Student: The target is an archaeal peptidyl-prolyl cis-trans isomerase: MPIKKGDKIKVEYTGTLEDGKVFDTSEGKPPLEFEVGAGKIIKGFDDAVIGMEKGQEKEIKLEPKDAYGDPNPQLVKKVPKDKLPQGQDPKPGMVLALGTPDGQQIPARITEVGDNDITIDLNHPLAGKTLTFKIKVV

The starting nanobody, numbered sequentially along its chain, is: QVQLVESGGGLVQPGGSLRLSCAASRSISRLDSAGWYRQAPGKERESVASHFYGGVIYYADSVKGRFTISRDNAKNTVYLQMNSLKPEDTAVYYCTTSQILYTDESWGQGTQVTVSS

Predicted starting complex, target first:
Amino acid sequence: MPIKKGDKIKVEYTGTLEDGKVFDTSEGKPPLEFEVGAGKIIKGFDDAVIGMEKGQEKEIKLEPKDAYGDPNPQLVKKVPKDKLPQGQDPKPGMVLALGTPDGQQIPARITEVGDNDITIDLNHPLAGKTLTFKIKVV
Amino acid sequence: QVQLVESGGGLVQPGGSLRLSCAASRSISRLDSAGWYRQAPGKERESVASHFYGGVIYYADSVKGRFTISRDNAKNTVYLQMNSLKPEDTAVYYCTTSQILYTDESWGQGTQVTVSS
């Protein structure tokens, strides 16, 4: 029977970036299980499984709006180097843990190192990325 | 549904040790993050330890040197080793994950840790 909104399904998948690198896969792991259309899975993936049947495979390409969105420029910030933990040598590509005013901790990626500050990016690591998924309903 | 089930809490004397486990229903990938929060009675929930994507680890100042977060990806499990426990560590400890494909963080039900002199 074709998959419809409200169905609880299992899928195998492999996700790749535009350069062909795998960013996530269910291979060697339990299949992804979710309720279709419940808003718990990124929109483009959730939408793509509607109408598929068990055993069917599909390849989809999701632009940022259907995946993790465009990068938000307000989530790119400059931080003074003297606020970094002692003994750190900041380099582009490093990830830091930052405290928020409400007591949470969030990851931040260094994108640029200046003389007296660093530029950090608080966006999701896949924001702005076009994602390709191979999906198989199991 | 990512389901998170914490275990390993209990009553322990000051100076003792406990190891908390958090079993996840879905594999934890390298772009996923996981962490532990705690909430004592009458207090706000606070971050204790986090294992973020990119391999970066955070510890609250109050637990540095005493607690160790780790992941066993083969078992889909996140651990919190708690050594040299103090009465101030008494709280409900919650596991969290932020996993690729899911839109929201997942939270466990919590496990009670009581350190009683």

Tutor: Every structure and binding outcome here comes from computation rather than experiment.

Student: The first mutant changes the binder's arginine 30 to glycine in CDR1 and tyrosine 58 to phenylalanine in CDR2. Arg30 grazes target Val22 and Phe23, while Tyr58 rests against target Ala97 and Gln105. Should I worry about binding?

Tutor: No, predicted binding stays about the same, so we keep the starting design. Gly30 has no lasting contact, and Phe58 still meets target Gln105. Neither the arginine side chain nor the tyrosine hydroxyl seems essential.

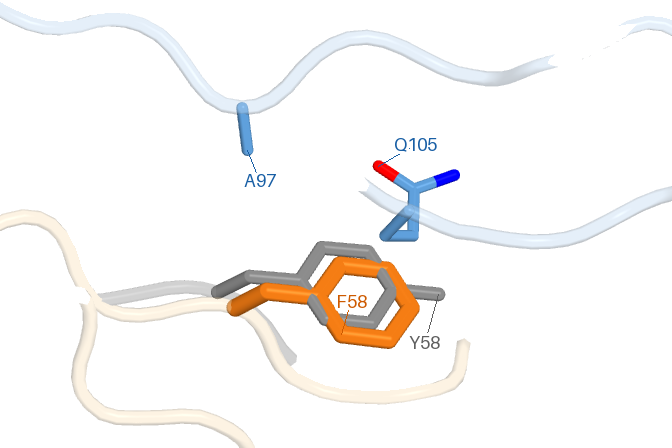
Tyrosine 58 to phenylalanine near target Ala97 and Gln105, with the old side chain gray, the new one orange and target residues blue. In every panel, a dashed line is a polar contact in that particular model; only those that persist from model to model count as bonds in the text.

Student: Any benefit from tyrosine 53 to leucine with tyrosine 58 to threonine? In CDR2, Tyr53 lies against target Val95, Pro107 and Pro125.

Tutor: None. The pair is predicted to be a large liability. The binder has no reliable placement, so I can't describe new contacts. Aromatic rings stack well on prolines, so losing Tyr53 may matter, but either mutation could be responsible.

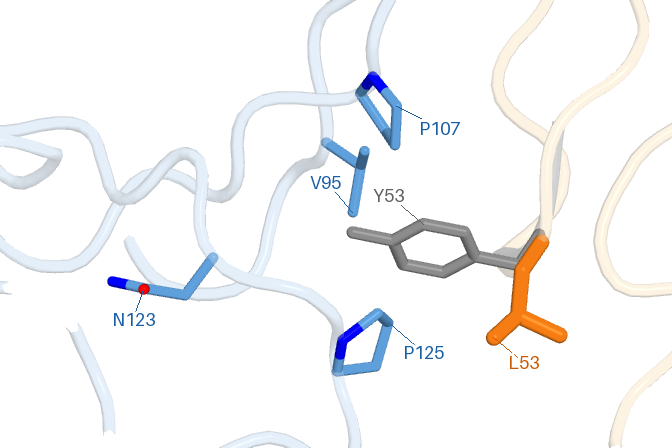
Tyrosine 53 to leucine, with target Val95, Pro107, Asn123 and Pro125.

Student: Is the binder improved by tyrosine 58 to glycine alone, removing the ring beside target Ala97 and Gln105?

Tutor: It appears so in the predictions, and this becomes the best design so far. Gly58 only brushes those residues, while the binder's Val56 gains contact with target Ala97. Removing the bulk may let CDR2 settle against that strand.

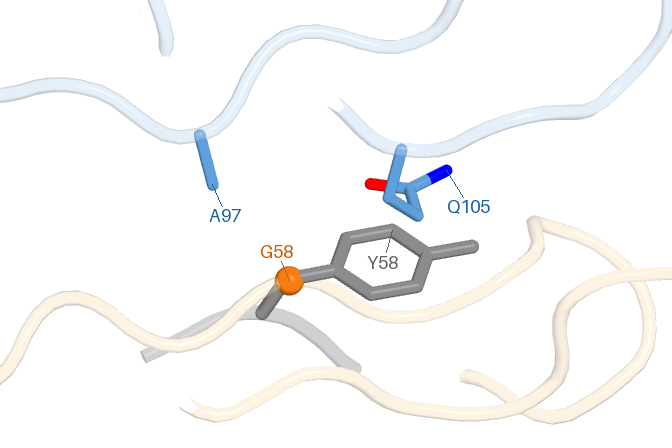
Tyrosine 58 to glycine, with target Ala97 and Gln105.

Student: I'm worried about phenylalanine 52 to tyrosine with isoleucine 100 to arginine. Phe52 in CDR2 covers target Ala97, Gln105, Ile106 and Pro107, and Ile100 in CDR3 touches target Phe23 and Asp24. Should I be?

Tutor: Yes, binding is predicted to worsen sharply, and no dependable complex emerges. Both mutations bring polar groups to largely nonpolar contacts, which may be costly despite the nearby target Asp24. I can't separate their effects.

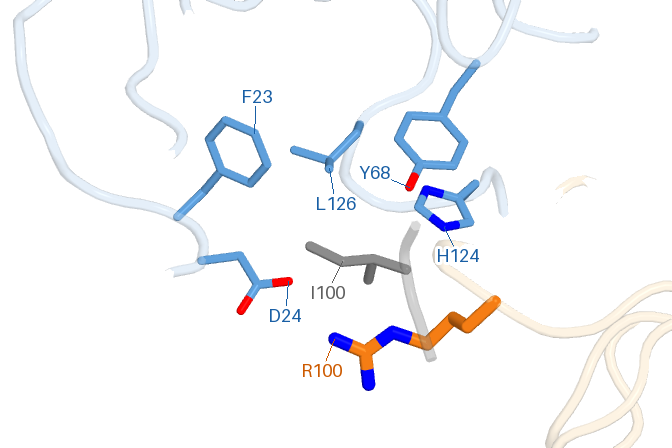
Isoleucine 100 to arginine, with target Phe23, Asp24, Tyr68, His124 and Leu126.

Student: Any gain from serine 27 to tyrosine with tyrosine 59 to leucine? Ser27 in CDR1 skims target Lys29, and Tyr59 in CDR2 makes a backbone hydrogen bond with target Gln105.

Tutor: Yes, a predicted benefit, and both mutations join Gly58 in the best design so far. Tyr27 lies against target Lys29, while Leu59 loses the hydrogen bond and only grazes Gln105. A ring along the lysine's hydrocarbon stem could explain the gain, though neither mutation is tested alone.

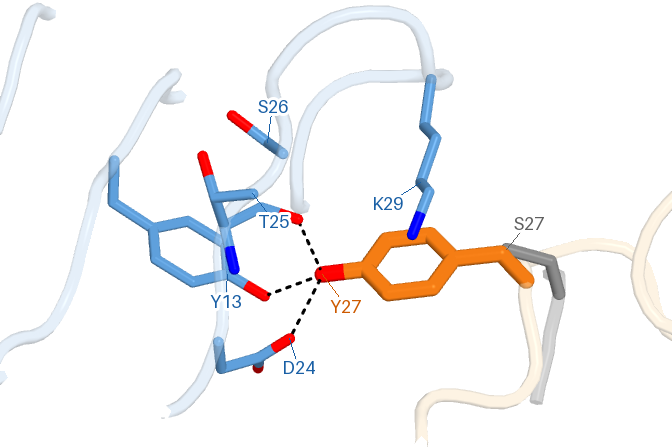
Serine 27 to tyrosine, with target Tyr13, Asp24, Thr25, Ser26 and Lys29.

Student: Is it improved by isoleucine 28 to phenylalanine with isoleucine 100 to valine? Ile28 in CDR1 has no persistent target contact, and Ile100 sits against target Phe23 and Asp24.

Tutor: It appears not; predicted binding hardly changes, so neither is kept. Phe28 just brushes target Lys29, and Val100 retains the isoleucine's partners. The interface looks much as before.

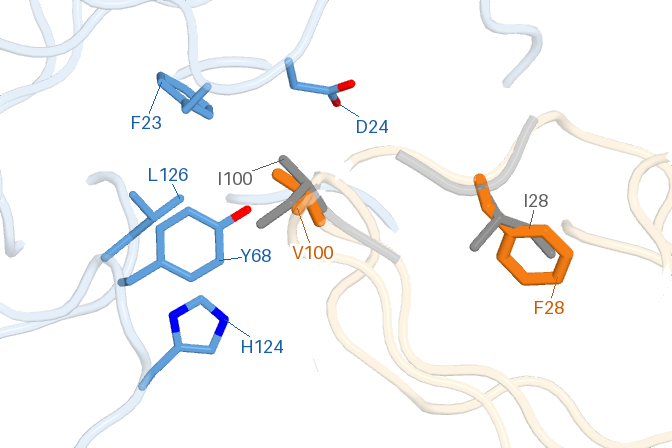
Isoleucine 100 to valine and isoleucine 28 to phenylalanine, with target Phe23, Asp24 and Tyr68.

Student: Might glycine 58 to arginine with tyrosine 102 to glutamate wreck binding? Gly58 skims target Ala97 and Gln105, and Tyr102 in CDR3 leans on target Leu32 and Ile41.

Tutor: Yes, predicted binding is far worse. Arg58 reaches target Gln105, but Glu102 loses Leu32 and only grazes target Lys40 and Ile41. The backbone hydrogen bond to target Tyr68 also passes from the binder's Leu101 to Ile100. A carboxylate probably suits that greasy patch poorly, although restoring bulk at 58 may contribute.

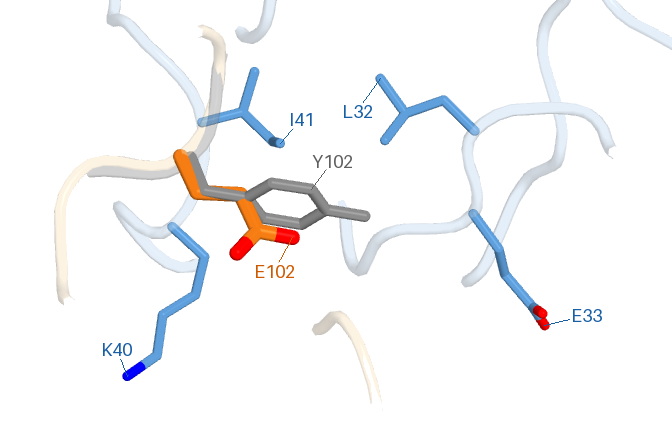
Tyrosine 102 to glutamate, with target Leu32, Glu33, Lys40 and Ile41.

Student: Any benefit from isoleucine 100 to leucine with tyrosine 102 to phenylalanine? The isoleucine meets target Phe23 and Asp24, and the tyrosine meets target Leu32 and Ile41.

Tutor: No predicted benefit, no harm, and neither is carried forward. Leu100 adds target Tyr68 and Leu126 to its contacts, and the binder's Arg30 hydrogen bonds to the backbone of target Val22, so extra contacts don't guarantee a gain. Phe102 keeps the tyrosine's partners, suggesting the hydroxyl is dispensable.

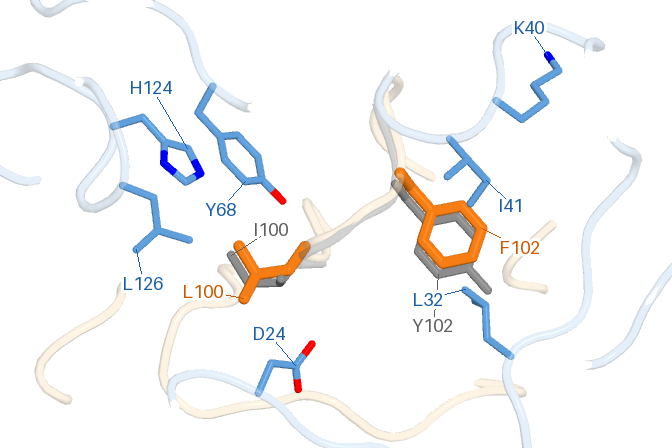
Isoleucine 100 to leucine and tyrosine 102 to phenylalanine, with target Asp24, Leu32, Ile41, Tyr68 and Leu126.

Student: Does isoleucine 100 to valine improve things by itself, at that same contact with target Phe23 and Asp24?

Tutor: It appears not; the prediction is about level, and Ile100 stays. Valine touches the same residues with one carbon fewer, so this position seems to accept aliphatic side chains of slightly different sizes.

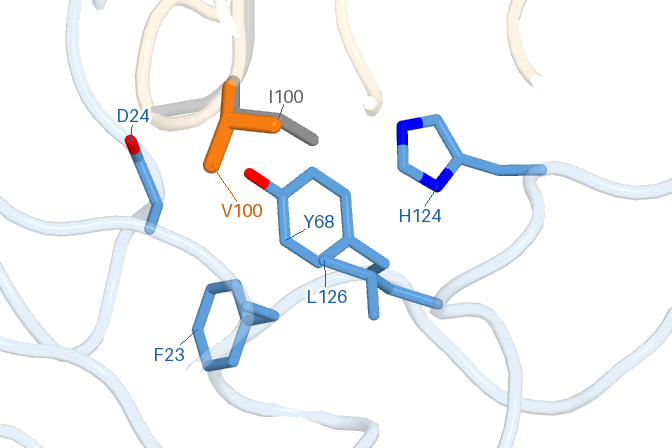
Isoleucine 100 to valine, with target Phe23, Asp24, Tyr68, His124 and Leu126.

Student: Should I worry about tyrosine 27 to aspartate with leucine 101 to isoleucine? Tyr27 rests on target Lys29. Leu101 in CDR3 nestles among target Tyr13, Ile42, Phe45 and Phe133, and its backbone hydrogen bonds to the Ile42 backbone and to Tyr68.

Tutor: Yes, binding is predicted to weaken. Asp27 still touches target Lys29. Ile101 stays among the hydrophobic residues and picks up target Leu32, but loses Tyr13 and the leucine's hydrogen bonds. Branching next to the backbone may fit this pocket less well, though losing the ring at 27 could also matter.

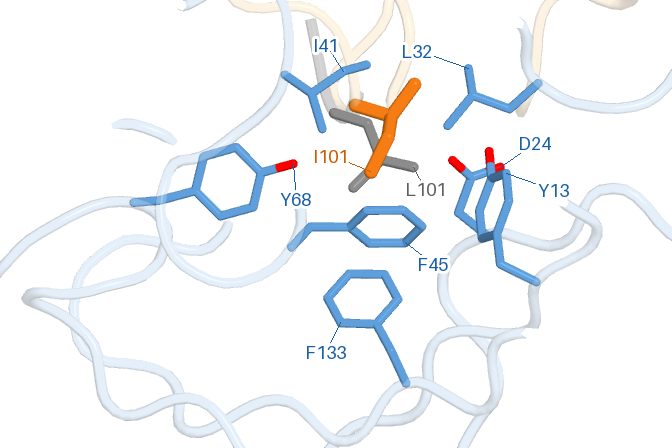
Leucine 101 to isoleucine, with target Tyr13, Leu32, Phe45, Tyr68 and Phe133.

Student: Any advantage in isoleucine 28 to phenylalanine with threonine 103 to valine? Ile28 makes no regular contact. Thr103 in CDR3 touches target Lys40 and Ile41, hydrogen bonds to the backbone of target Gly39 and Lys40, and pairs backbone to backbone with Lys40.

Tutor: Yes, a predicted advantage, and both enter the best design so far. Val103 gives up the hydroxyl's bonds but keeps the backbone pairing and both neighbors. Phe28 has no stable contact, and the binder's Leu31 loses target Phe23. Since Phe28 brought no gain earlier, I suspect valine, whose nonpolar surface may suit target Ile41, but it isn't tested alone.

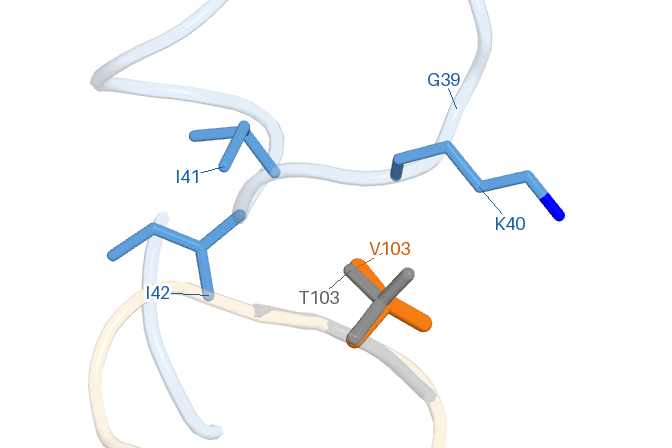
Threonine 103 to valine, with target Gly39, Lys40, Ile41 and Ile42.

Student: Is the binder improved by leucine 101 to glutamate, in the pocket of target Tyr13, Ile42, Phe45 and Phe133?

Tutor: It appears not; predicted binding worsens greatly, and the binder shifts. Glu101 hydrogen bonds to target Tyr13 and touches Leu32, but loses the deeper contacts and sits near the like charge of target Asp24. The binder's Tyr27 also loses hydrogen bonds to target Tyr13 and the Thr25 backbone, which it makes in the best design so far. The pocket probably disfavors a buried charge.

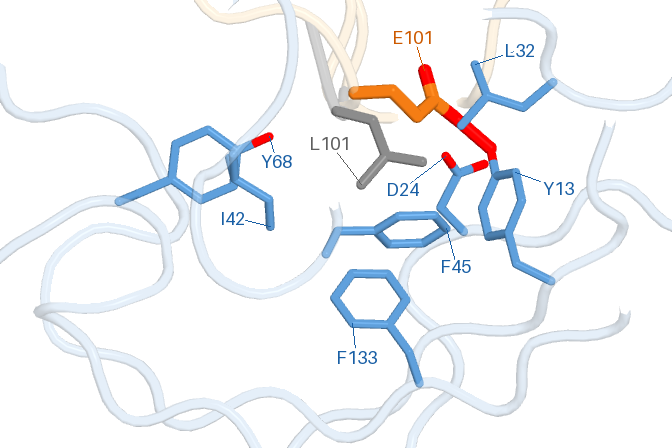
Leucine 101 to glutamate, with target Tyr13, Asp24, Leu32, Ile42, Phe45 and Phe133.

Student: Leu59 only brushes target Gln105. Could leucine 59 to asparagine spoil binding?

Tutor: No, it seems to leave predicted binding alone, so Leu59 stays. Asn59 restores the backbone hydrogen bond with target Gln105, and the binder's Tyr27 gains target Pro30. That bond appears to count for little, which favors Tyr27 as the source of the earlier gain.

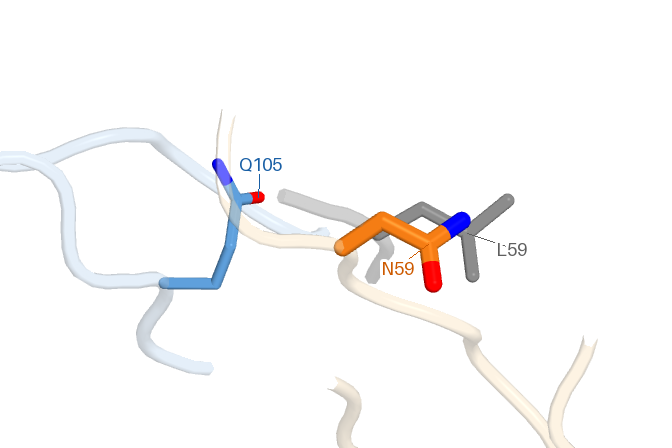
Leucine 59 to asparagine, with target Gln105.

Student: Any benefit from phenylalanine 52 to asparagine with tyrosine 53 to asparagine? Together the rings cover target Val95, Ala97, Gln105, Ile106, Pro107 and Pro125.

Tutor: None. They are a large predicted liability. Asn52 keeps only target Pro107 and Asn53 only Pro125, while the binder's Tyr27 loses its hydrogen bonds. Small polar side chains probably can't cover this broad, mostly nonpolar surface, though I can't divide the blame.

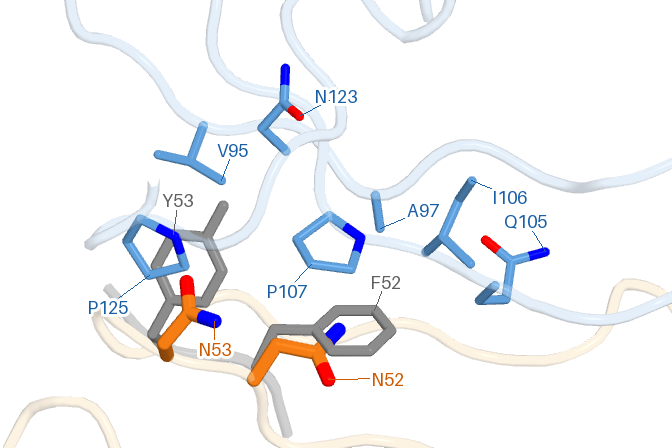
Phenylalanine 52 and tyrosine 53 to asparagine, with target Val95, Ala97, Gln105, Ile106, Pro107 and Pro125.

Student: Is it improved by tyrosine 27 to leucine with phenylalanine 52 to arginine? Tyr27 touches target Lys29 and hydrogen bonds to Tyr13 and the Thr25 backbone. Phe52 spans target Ala97 and Gln105 through Pro107.

Tutor: It appears not; modelled binding worsens. Leu27 keeps target Lys29 without the hydrogen bonds, and Arg52 retains only target Pro107. The binder's Val56 slides from target Val95 and Leu96 to Gln105 and Ile106, and its Arg26 nears the like charge of target Lys29. Losing either ring could explain the decline.

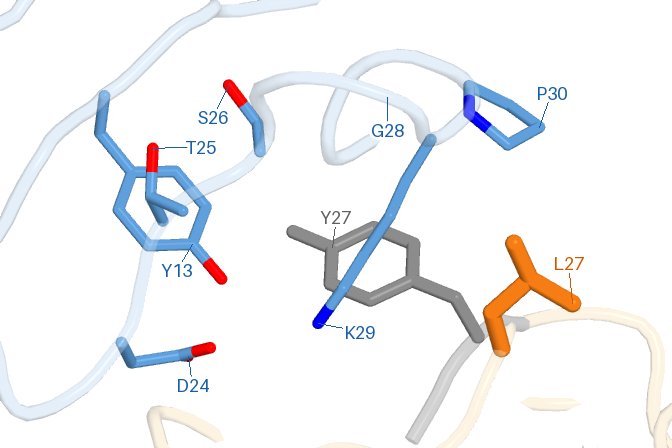
Tyrosine 27 to leucine, with target Tyr13, Thr25, Lys29 and Pro30.

Student: Ser50 in CDR2 makes glancing contact with target Gln105. Should serine 50 to alanine worry me?

Tutor: No, predicted binding is about unchanged, and the serine stays. Ala50 touches target Gln105 just as lightly, so the hydroxyl seems to contribute little.

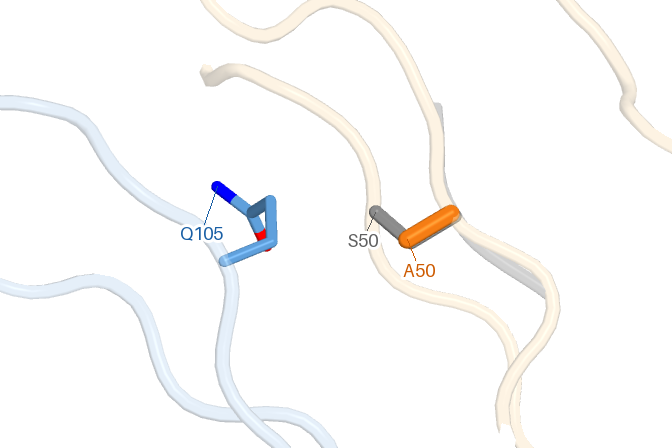
Serine 50 to alanine, with target Gln105.

Student: Any benefit from leucine 101 to glutamine? That puts an uncharged amide where leucine meets target Tyr13, Ile42, Phe45 and Phe133.

Tutor: None; predicted binding is far worse. Gln101 touches target Tyr13, Leu32 and Phe133, but loses Ile42, Phe45 and the leucine's backbone hydrogen bonds. Alongside glutamate, this suggests that the pocket disfavors polarity even without a charge.

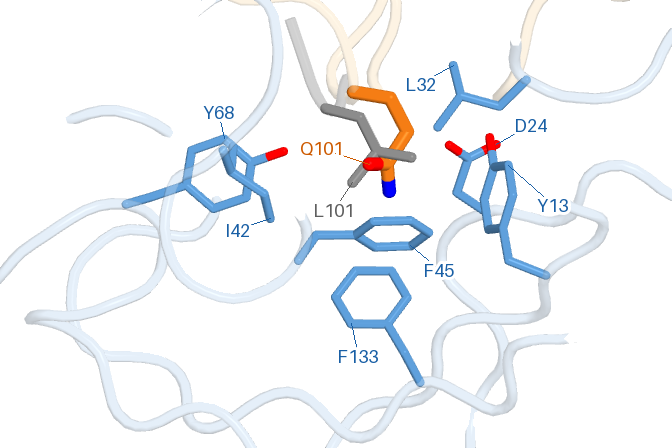
Leucine 101 to glutamine, with target Tyr13, Leu32, Ile42, Phe45 and Phe133.

Student: Which design is best overall?

Tutor: The one combining serine 27 to tyrosine, isoleucine 28 to phenylalanine, tyrosine 58 to glycine, tyrosine 59 to leucine and threonine 103 to valine. It is predicted to bind far better than the start, with a confidently modelled interface: QVQLVESGGGLVQPGGSLRLSCAASRYFSRLDSAGWYRQAPGKERESVASHFYGGVIGLADSVKGRFTISRDNAKNTVYLQMNSLKPEDTAVYYCTTSQILYVDESWGQGTQVTVSS

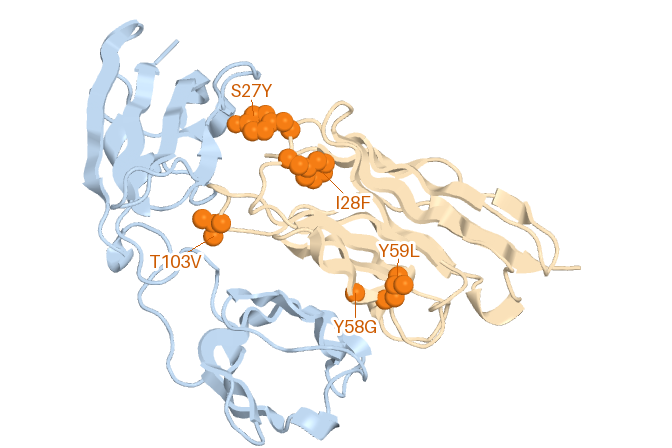
The whole final complex, with the target pale blue, the binder pale orange and side chains that differ from the start as orange spheres.

Student: So what does this target want from a binder?

Tutor: The predictions favor a hydrophobic CDR3, above all Leu101 in the pocket of target Tyr13, Ile42, Phe45 and Phe133. Around it they favor an aliphatic residue at 100, an aromatic ring at 102 against target Leu32 and Ile41, and probably valine at 103, its backbone paired with target Lys40.

In CDR2, they favor Phe52 and Tyr53 over the surface around target Pro107, with glycine at 58 apparently making room for Val56. In CDR1, Tyr27 seems to offer both a ring against target Lys29 and hydrogen bonds to target Tyr13 and Thr25. Binder positions 50 and 59 look tolerant.

The clearest thing to avoid is a polar or charged side chain at 101. The paired mutations also argue, less directly, against charge at 100 or 102 and against losing the rings at 27, 52 and 53.